Student: The target is a DUF1652 domain-containing protein from Pseudomonas.

Target sequence: MYSKPDIQRILETAFLPSKCECVVSGNDSFSVKLINPASGDIELYVAAISWSELSTSRSIAKLVLSLKEQRDLMGKMELSMKRLG

Starting nanobody, numbered sequentially: QVQLQESGGGLVQAGGSLRLSCAASGRTTSNYVMGWFRQAPGKEREFVAAIGRTGSTTKYVDSVKGRFTISRDNSKNTVYLEMNSLKPEDTAVYYCGAVTRSGLYSGGSETAYYWGQGTQVTVSS

Modelled complex:
Amino acid sequence: MYSKPDIQRILETAFLPSKCECVVSGNDSFSVKLINPASGDIELYVAAISWSELSTSRSIAKLVLSLKEQRDLMGKMELSMKRLG
Amino acid sequence: QVQLQESGGGLVQAGGSLRLSCAASGRTTSNYVMGWFRQAPGKEREFVAAIGRTGSTTKYVDSVKGRFTISRDNSKNTVYLEMNSLKPEDTAVYYCGAVTRSGLYSGGSETAYYWGQGTQVTVSS
């Protein structure tokens, strides 16, 4: 059982060295923005994440891993300028 | 197997607009990051835009920001590129791309890439 401030603290530390901006929007949802600290570029933005889906440490960990994977794939898509078969 | 098919290319005057579509078949692509690349004559292929799994996250090369919009409709297994305020320097073959983790478990180092055959966009001055 995690409070909304606790979830926010977890998320804001989970992506270091990337800066995580977590914006709470009313009672129902929040957004996550991951920012490269050197360039200021947005690495990932996900809106409308439901608080109700984050009731356990397992669900929070799953969100963190999913966001990290999506960020990685976004970066790989951008860098795939190399010829592919 | 994922197959990607682009459509919507053509000839347009500078300042005009086009909307490209990329239909995916073989597998649902809702768990894929999708994107657009382009290759102009005599140049290397360059990244244009990418879109995350749900459509909330987008990324653009600086030269198209504010003019191009990537979007997706997972129910139609299709990704779009709306191109406005087109310039002659946007002339290129545009390719749709998809990327995901290969294998049964996410977390491996292997990445699977898929590419379409391309659609020509020609912007006349």
């Amino acid at each position: 059982m995690y409070s909304k401030p606790d979830i926010q603290r977890i998320l804001e530390t989970a992506f270091l060295p990337s800066k995580c901006e977590c914006v709470v929007s009313g009672n129902d949802s929040f957004s996550v923005k991951l920012i490269n600290p050197a360039s200021g570029d947005i690495e990932l933005y996900v809106a409308a994440i439901s608080w109700s889906e984050l009731s356990t440490s397992r669900s929070i960990a799953k969100l963190v891993l999913s966001l990290k994977e999506q960020r990685d794939l976004m970066g790989k898509m951008e860098l795939s300028m190399k010829r592919l078969g | 197997q994922v197959q990607l098919q682009e459509s919507g290319g053509g000839l347009v005057q500078a300042g005009g607009s086009l909307r490209l579509s990329c239909a995916a078949s073989g597998r649902t692509t809702s768990n894929y990051v999708m994107g657009w690349f382009r290759q102009a004559p005599g140049k290397e292929r360059e990244f244009v835009a990418a879109i995350g799994r749900t459509g909330s996250t987008t990324k653009y090369v600086d030269s198209v920001k504010g003019r191009f919009t990537i979007s997706r409709d997972n129910s139609k297994n299709t990704v779009y590129l709306e191109m406005n305020s087109l310039k002659p320097e946007d002339t290129a073959v545009y390719y749709c791309g998809a990327v995901t983790r290969s294998g049964l478990y996410s977390g491996g180092s292997e990445t699977a890439y898929y590419w379409g055959q391309g659609t020509q966009v020609t912007v006349s001055s």

Tutor: Every structure and effect here is computed, and none comes from a binding measurement.

Student: What does Met34→Phe do? This CDR1 methionine only grazes the target's Met77.

Tutor: The mutation is computed to be unfavorable, and the variant has no reliable pose. Position 34 usually points into a nanobody's core, so a rigid ring may disturb the residues around it.

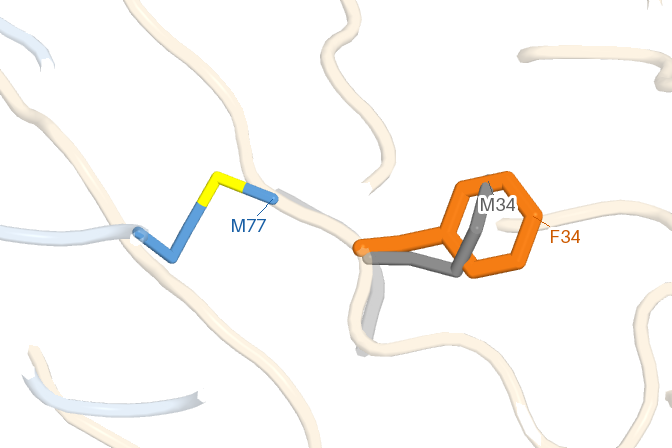
Met34→Phe near target Met77, with the old side chain gray, the new one orange and the target blue. Each close-up shows one of several predicted models, with close polar atoms joined by dashes; the text counts only contacts that most of the models share.

Student: And Thr57→Val in CDR2? The threonine lies against target Leu44 and Met74 and hydrogen-bonds to the backbone of Tyr45.

Tutor: The calculation favors it, and it becomes the reference. Valine gives up the hydrogen bond and contacts target Leu44, Val46 and Gln70, while the binder's Phe37 and Arg45 gain target Glu78 and Met81, respectively. Replacing a hydroxyl with a methyl probably suits the target's greasy strand residues.

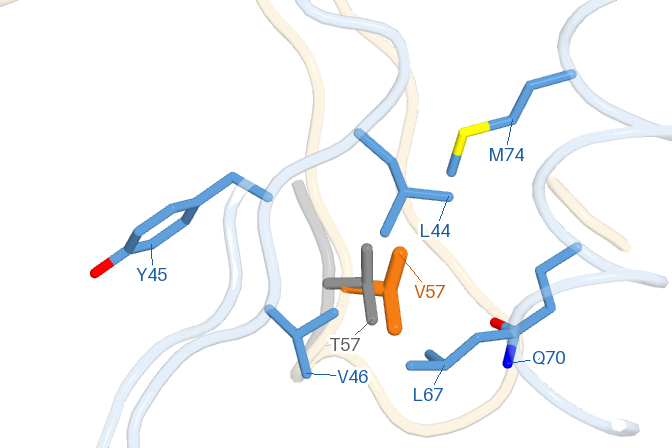
Thr57→Val with target Leu44, Tyr45, Val46, Leu67, Gln70 and Met74.

Student: Gly52 in CDR2 lightly brushes target Gln70 and Met74. What about Gly52→Phe?

Tutor: It is predicted to be strongly deleterious, with no dependable binding pose. There may be no room for a side chain where the loop approaches the target helix.

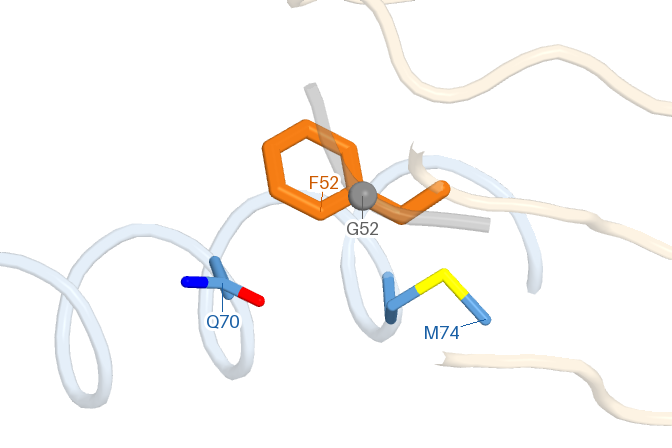
Gly52→Phe beside target Gln70 and Met74.

Student: Tyr113 in CDR3 rests on target Lys76, Met77 and Ser80. How does Tyr113→Lys fare?

Tutor: It is predicted to be neutral, so tyrosine stays. Lysine keeps only the Ser80 contact, which suggests that the ring's other contacts contribute little.

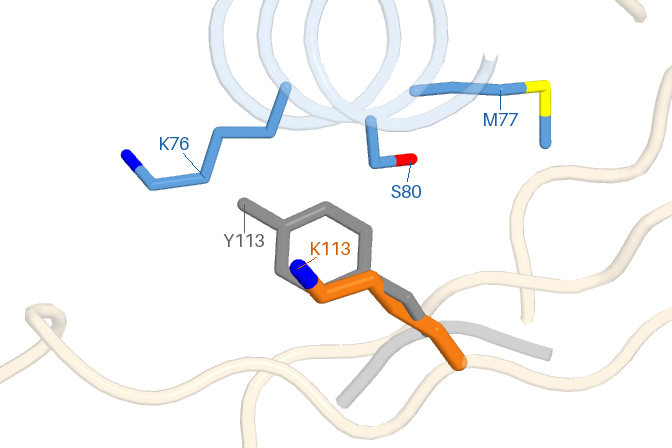
Tyr113→Lys with target Lys76, Met77 and Ser80.

Student: Arg53 in CDR2 forms a salt bridge with target Glu69 and a backbone hydrogen bond to Gln70. What happens with Arg53→Phe?

Tutor: This is computed to be favorable and gives a new reference. The backbone bond survives, and the ring lies across target Glu69, Gln70 and Leu73. Covering the leucine and the aliphatic stems of its polar neighbors is probably worth more than a salt bridge that competes with water.

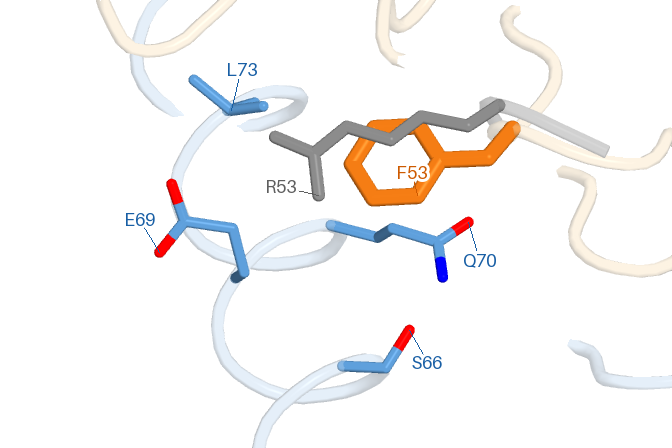
Arg53→Phe with target Ser66, Glu69, Gln70 and Leu73.

Student: What about Gly103→Pro, at a CDR3 position with no lasting target contact?

Tutor: The calculation is indifferent, and the reference stands. Proline makes no steady contact either, and the loop seems to tolerate its stiffness.

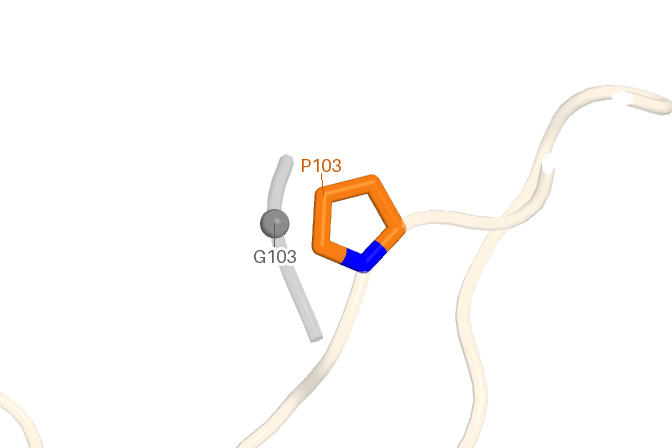
Gly103→Pro, with no target residue close enough to draw.

Student: Thr111 in CDR3 touches target Lys76. What does Thr111→Glu do?

Tutor: The predicted effect is neutral, so threonine remains. Glutamate forms a salt bridge with Lys76 but also comes near the target's Asp72, so attraction and repulsion may cancel.

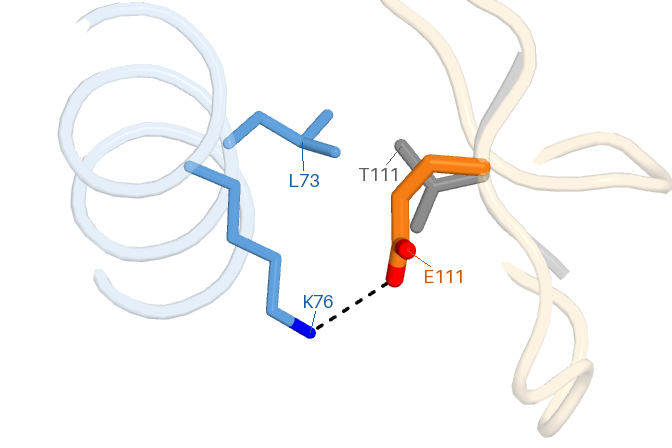
Thr111→Glu with target Leu73 and Lys76.

Student: Suppose Met34→Phe is paired with Tyr105→Pro. Met34 grazes target Met77, and Tyr105 in CDR3 has no steady contact.

Tutor: Together they are predicted to be beneficial, and both enter the reference. Phe34 still only grazes Met77 and Pro105 makes no lasting contact, though the binder's Arg45 now reaches target Leu84. An indirect effect on loop shape is possible. Phe34 alone was disfavored in an earlier background and Pro105 has no separate test, so neither can take the credit.

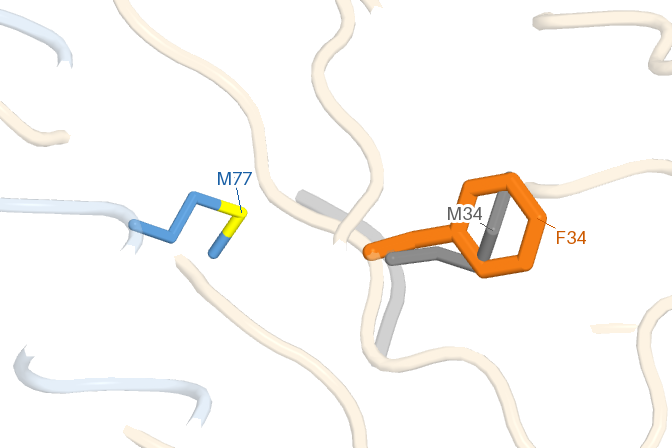
Met34→Phe, one mutation of the pair, near target Met77.

Student: And Thr54→Ser? This CDR2 threonine has no persistent contact with the target.

Tutor: It is computed to make no real difference and is not kept. Serine also stays clear of the target, so the missing methyl probably matters little.

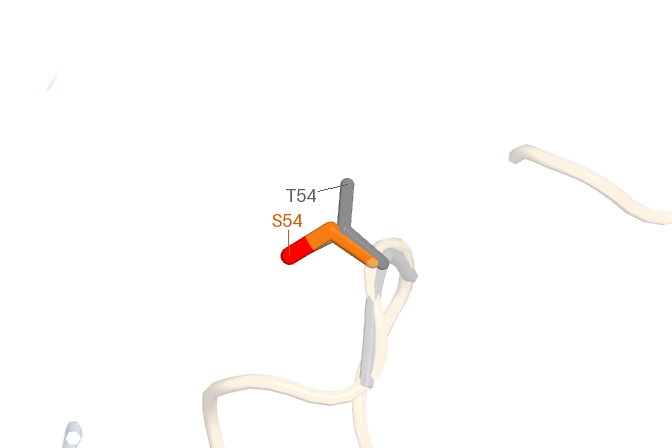
Thr54→Ser, with no target residue near enough to show.

Student: Gly97, at the base of CDR3, just brushes target Met77. How does Gly97→Ser do?

Tutor: The calculation strongly disfavors it. Serine presses on Met77, but the binder's Val33 slips from target Gln70 to Met77, Phe37 loses target Glu78, and Ser56 loses its backbone bond with target Ala47. Even a small side chain here seems to shift the whole fit.

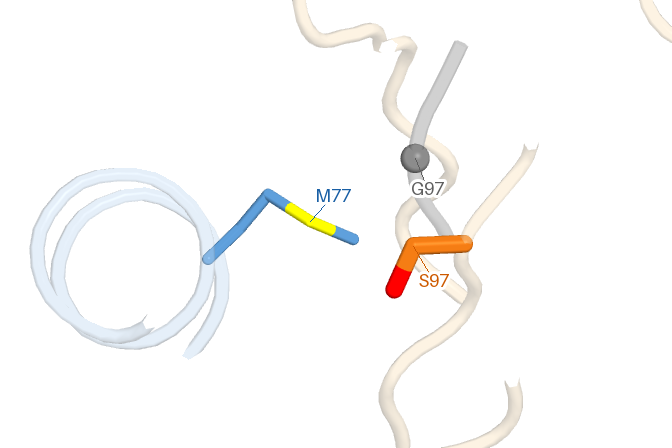
Gly97→Ser beside target Met77.

Student: What about Phe53→Gln? The ring covers target Glu69, Gln70 and Leu73, and its backbone bonds to Gln70.

Tutor: That is computed to be very unfavorable. Glutamine touches only Gln70 and loses the backbone bond, and the link between binder Ser56 and target Ala47 goes too. A flexible polar side chain apparently cannot replace the broad, flat ring.

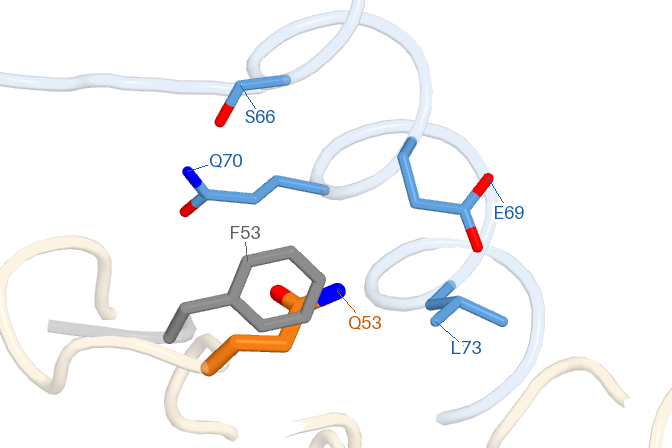
Phe53→Gln with target Ser66, Glu69, Gln70 and Leu73.

Student: Ser56 in CDR2 makes that backbone-to-backbone hydrogen bond with target Ala47. What does Ser56→Met change?

Tutor: It is predicted to be neutral, and serine stays. Methionine keeps the bond and adds a contact with target Ile49, to no evident benefit. The backbone probably does the useful work here.

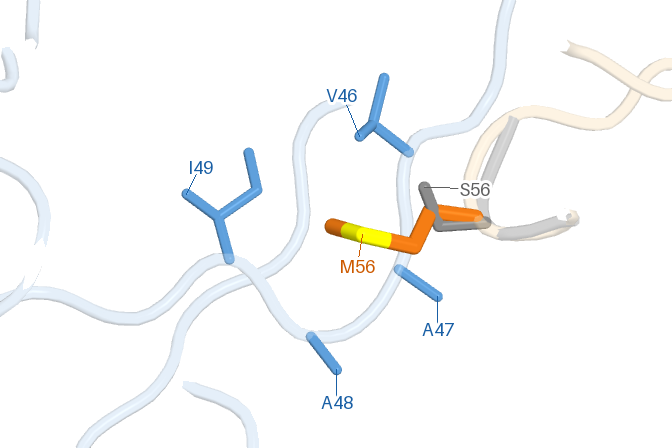
Ser56→Met with target Val46, Ala47, Ala48 and Ile49.

Student: And Gly52→Tyr, at the glycine that skims target Gln70 and Met74?

Tutor: It is heavily disfavored by the calculation. As with phenylalanine, no trustworthy pose emerges, which again suggests crowding.

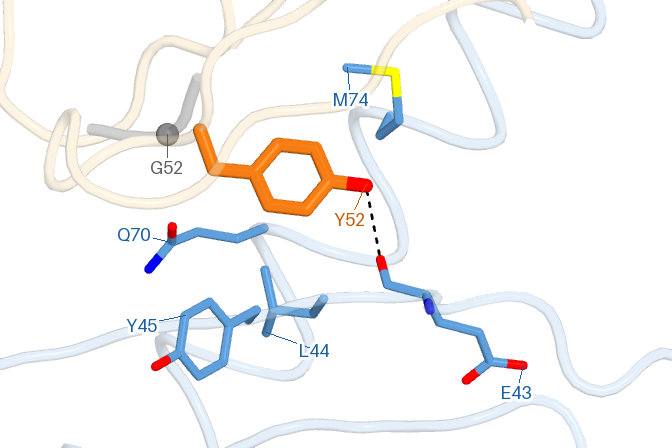
Gly52→Tyr with target Glu43, Leu44, Tyr45, Gln70 and Met74.

Student: Ala98 in CDR3 has only a glancing contact with target Met77. What about Ala98→Asp?

Tutor: The mutation is predicted to be highly deleterious, and the pose becomes uncertain. A charge in this largely nonpolar setting may be costly to bury, or may disturb the base of the loop.

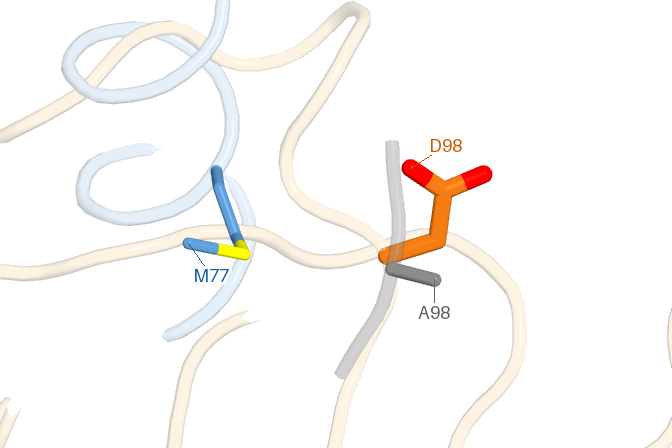
Ala98→Asp near target Met77.

Student: How does Gly52→Ser fare, with a smaller side chain next to target Gln70 and Met74?

Tutor: It too is computed to be strongly unfavorable. Serine contacts Met74, but the binder's Phe53 loses its backbone bond to Gln70, and Val33 again slides to target Met77. All the replacements suggest that this spot needs glycine's lack of bulk or its backbone freedom.

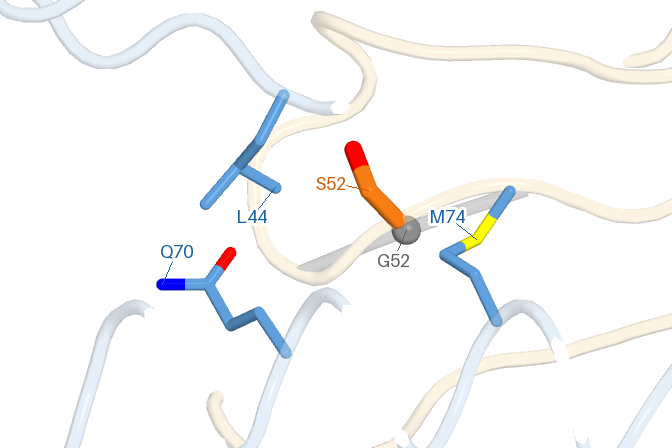
Gly52→Ser with target Leu44, Gln70 and Met74.

Student: What about Phe53→Leu with Ser56→Ala? Phe53 spans target Glu69, Gln70 and Leu73, while Ser56 pairs with the backbone of target Ala47.

Tutor: The calculation strongly disfavors the pair. Leucine keeps its contact and backbone bond with Gln70 but misses Glu69 and Leu73. Alanine touches target Tyr45 and loses the Ala47 bond, and the binder's Thr58 loses its backbone pairing with Tyr45. CDR2 seems to loosen from both helix and strand, though the two mutations' effects cannot be separated.

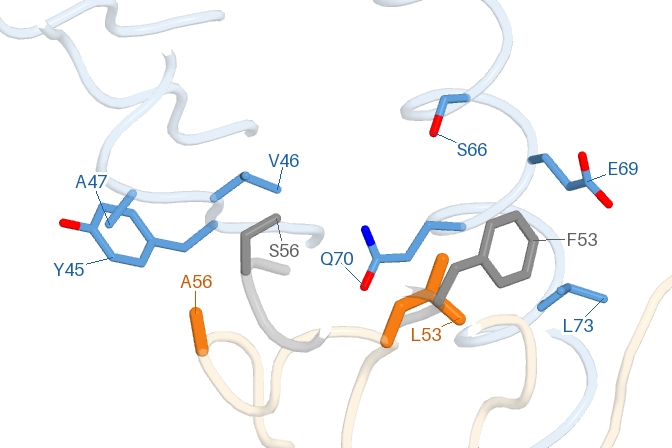
Phe53→Leu and Ser56→Ala with target Tyr45, Val46, Ala47, Ser66, Glu69, Gln70 and Leu73.

Student: Lys59 in CDR2 lies against target Glu43 and forms a salt bridge with Glu78. What does Lys59→Asn do?

Tutor: A large deleterious effect is predicted, with no convincing pose. Asparagine is shorter and uncharged, so it probably cannot serve this acidic patch.

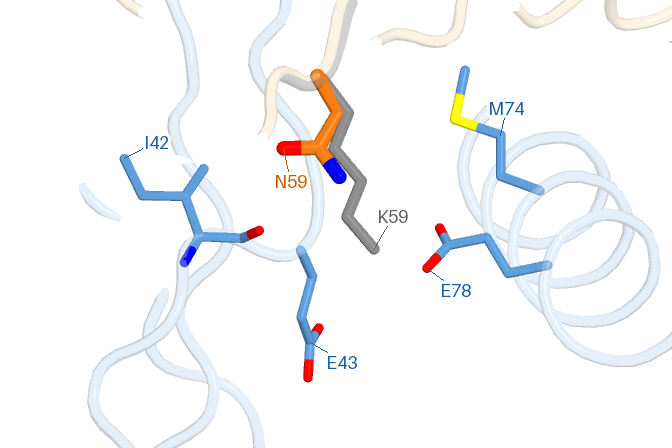
Lys59→Asn with target Ile42, Glu43, Met74 and Glu78.

Student: And Phe34→Val with Gly97→Asn? Both original residues only graze target Met77.

Tutor: The combination is computed to be unfavorable, so the reference stands. Val34 still grazes Met77 and Asn97 presses against it, while the binder's Val33, Phe37 and Val99 lose target Gln70, Glu78 and Leu73, respectively. This resembles the shift with Ser97, but Val34 may contribute as well.

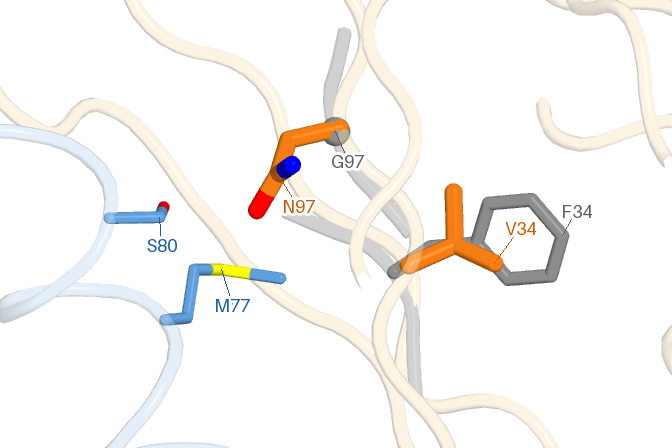
Gly97→Asn and Phe34→Val with target Met77 and Ser80.

Student: Which design comes out best overall?

Tutor: The one carrying Met34→Phe, Arg53→Phe, Thr57→Val and Tyr105→Pro. The calculation favors it greatly over the start, although its predicted interface is only moderately confident.

Final sequence: QVQLQESGGGLVQAGGSLRLSCAASGRTTSNYVFGWFRQAPGKEREFVAAIGFTGSVTKYVDSVKGRFTISRDNSKNTVYLEMNSLKPEDTAVYYCGAVTRSGLPSGGSETAYYWGQGTQVTVSS

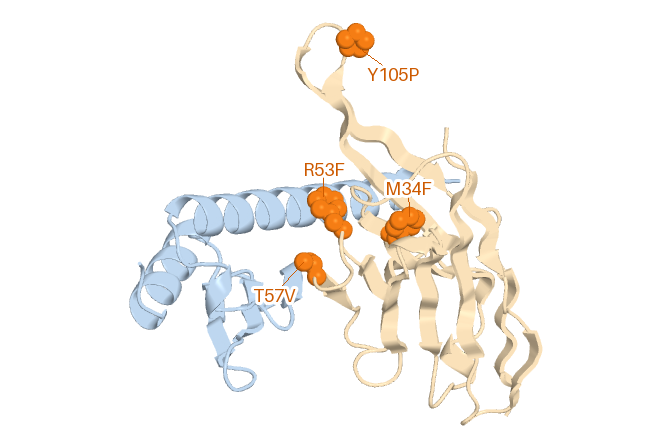
The final complex, with the target pale blue, the binder pale orange and the mutated side chains as orange spheres.

Student: So what does this target want from a binder?

Tutor: The predictions favor nonpolar cover along its helix from Glu69 to Leu84. The binder's Val33, Ala50 and Val99 cover the patch formed by target Leu73, Met74 and Met77, while framework Phe37, Arg45 and Trp115 gather around target Met81. An aromatic ring is favored at binder position 53, over target Glu69, Gln70 and Leu73.

On the neighboring strand, they favor a small hydrophobic side chain at binder position 57, against target Leu44 and Val46, flanked by backbone bonds from positions 56 and 58 to target Ala47 and Tyr45. Position 59 appears to need a long, positive side chain for target Glu78. Phe34 and Pro105 are supported only as a pair.

The changes tried at binder positions 54, 56, 103, 111 and 113 are neutral on their own, even when they add a contact or salt bridge. What the predictions advise against is a side chain in place of Gly52 or Gly97, a negative charge at position 98, and giving up the ring at 53 or the lysine at 59.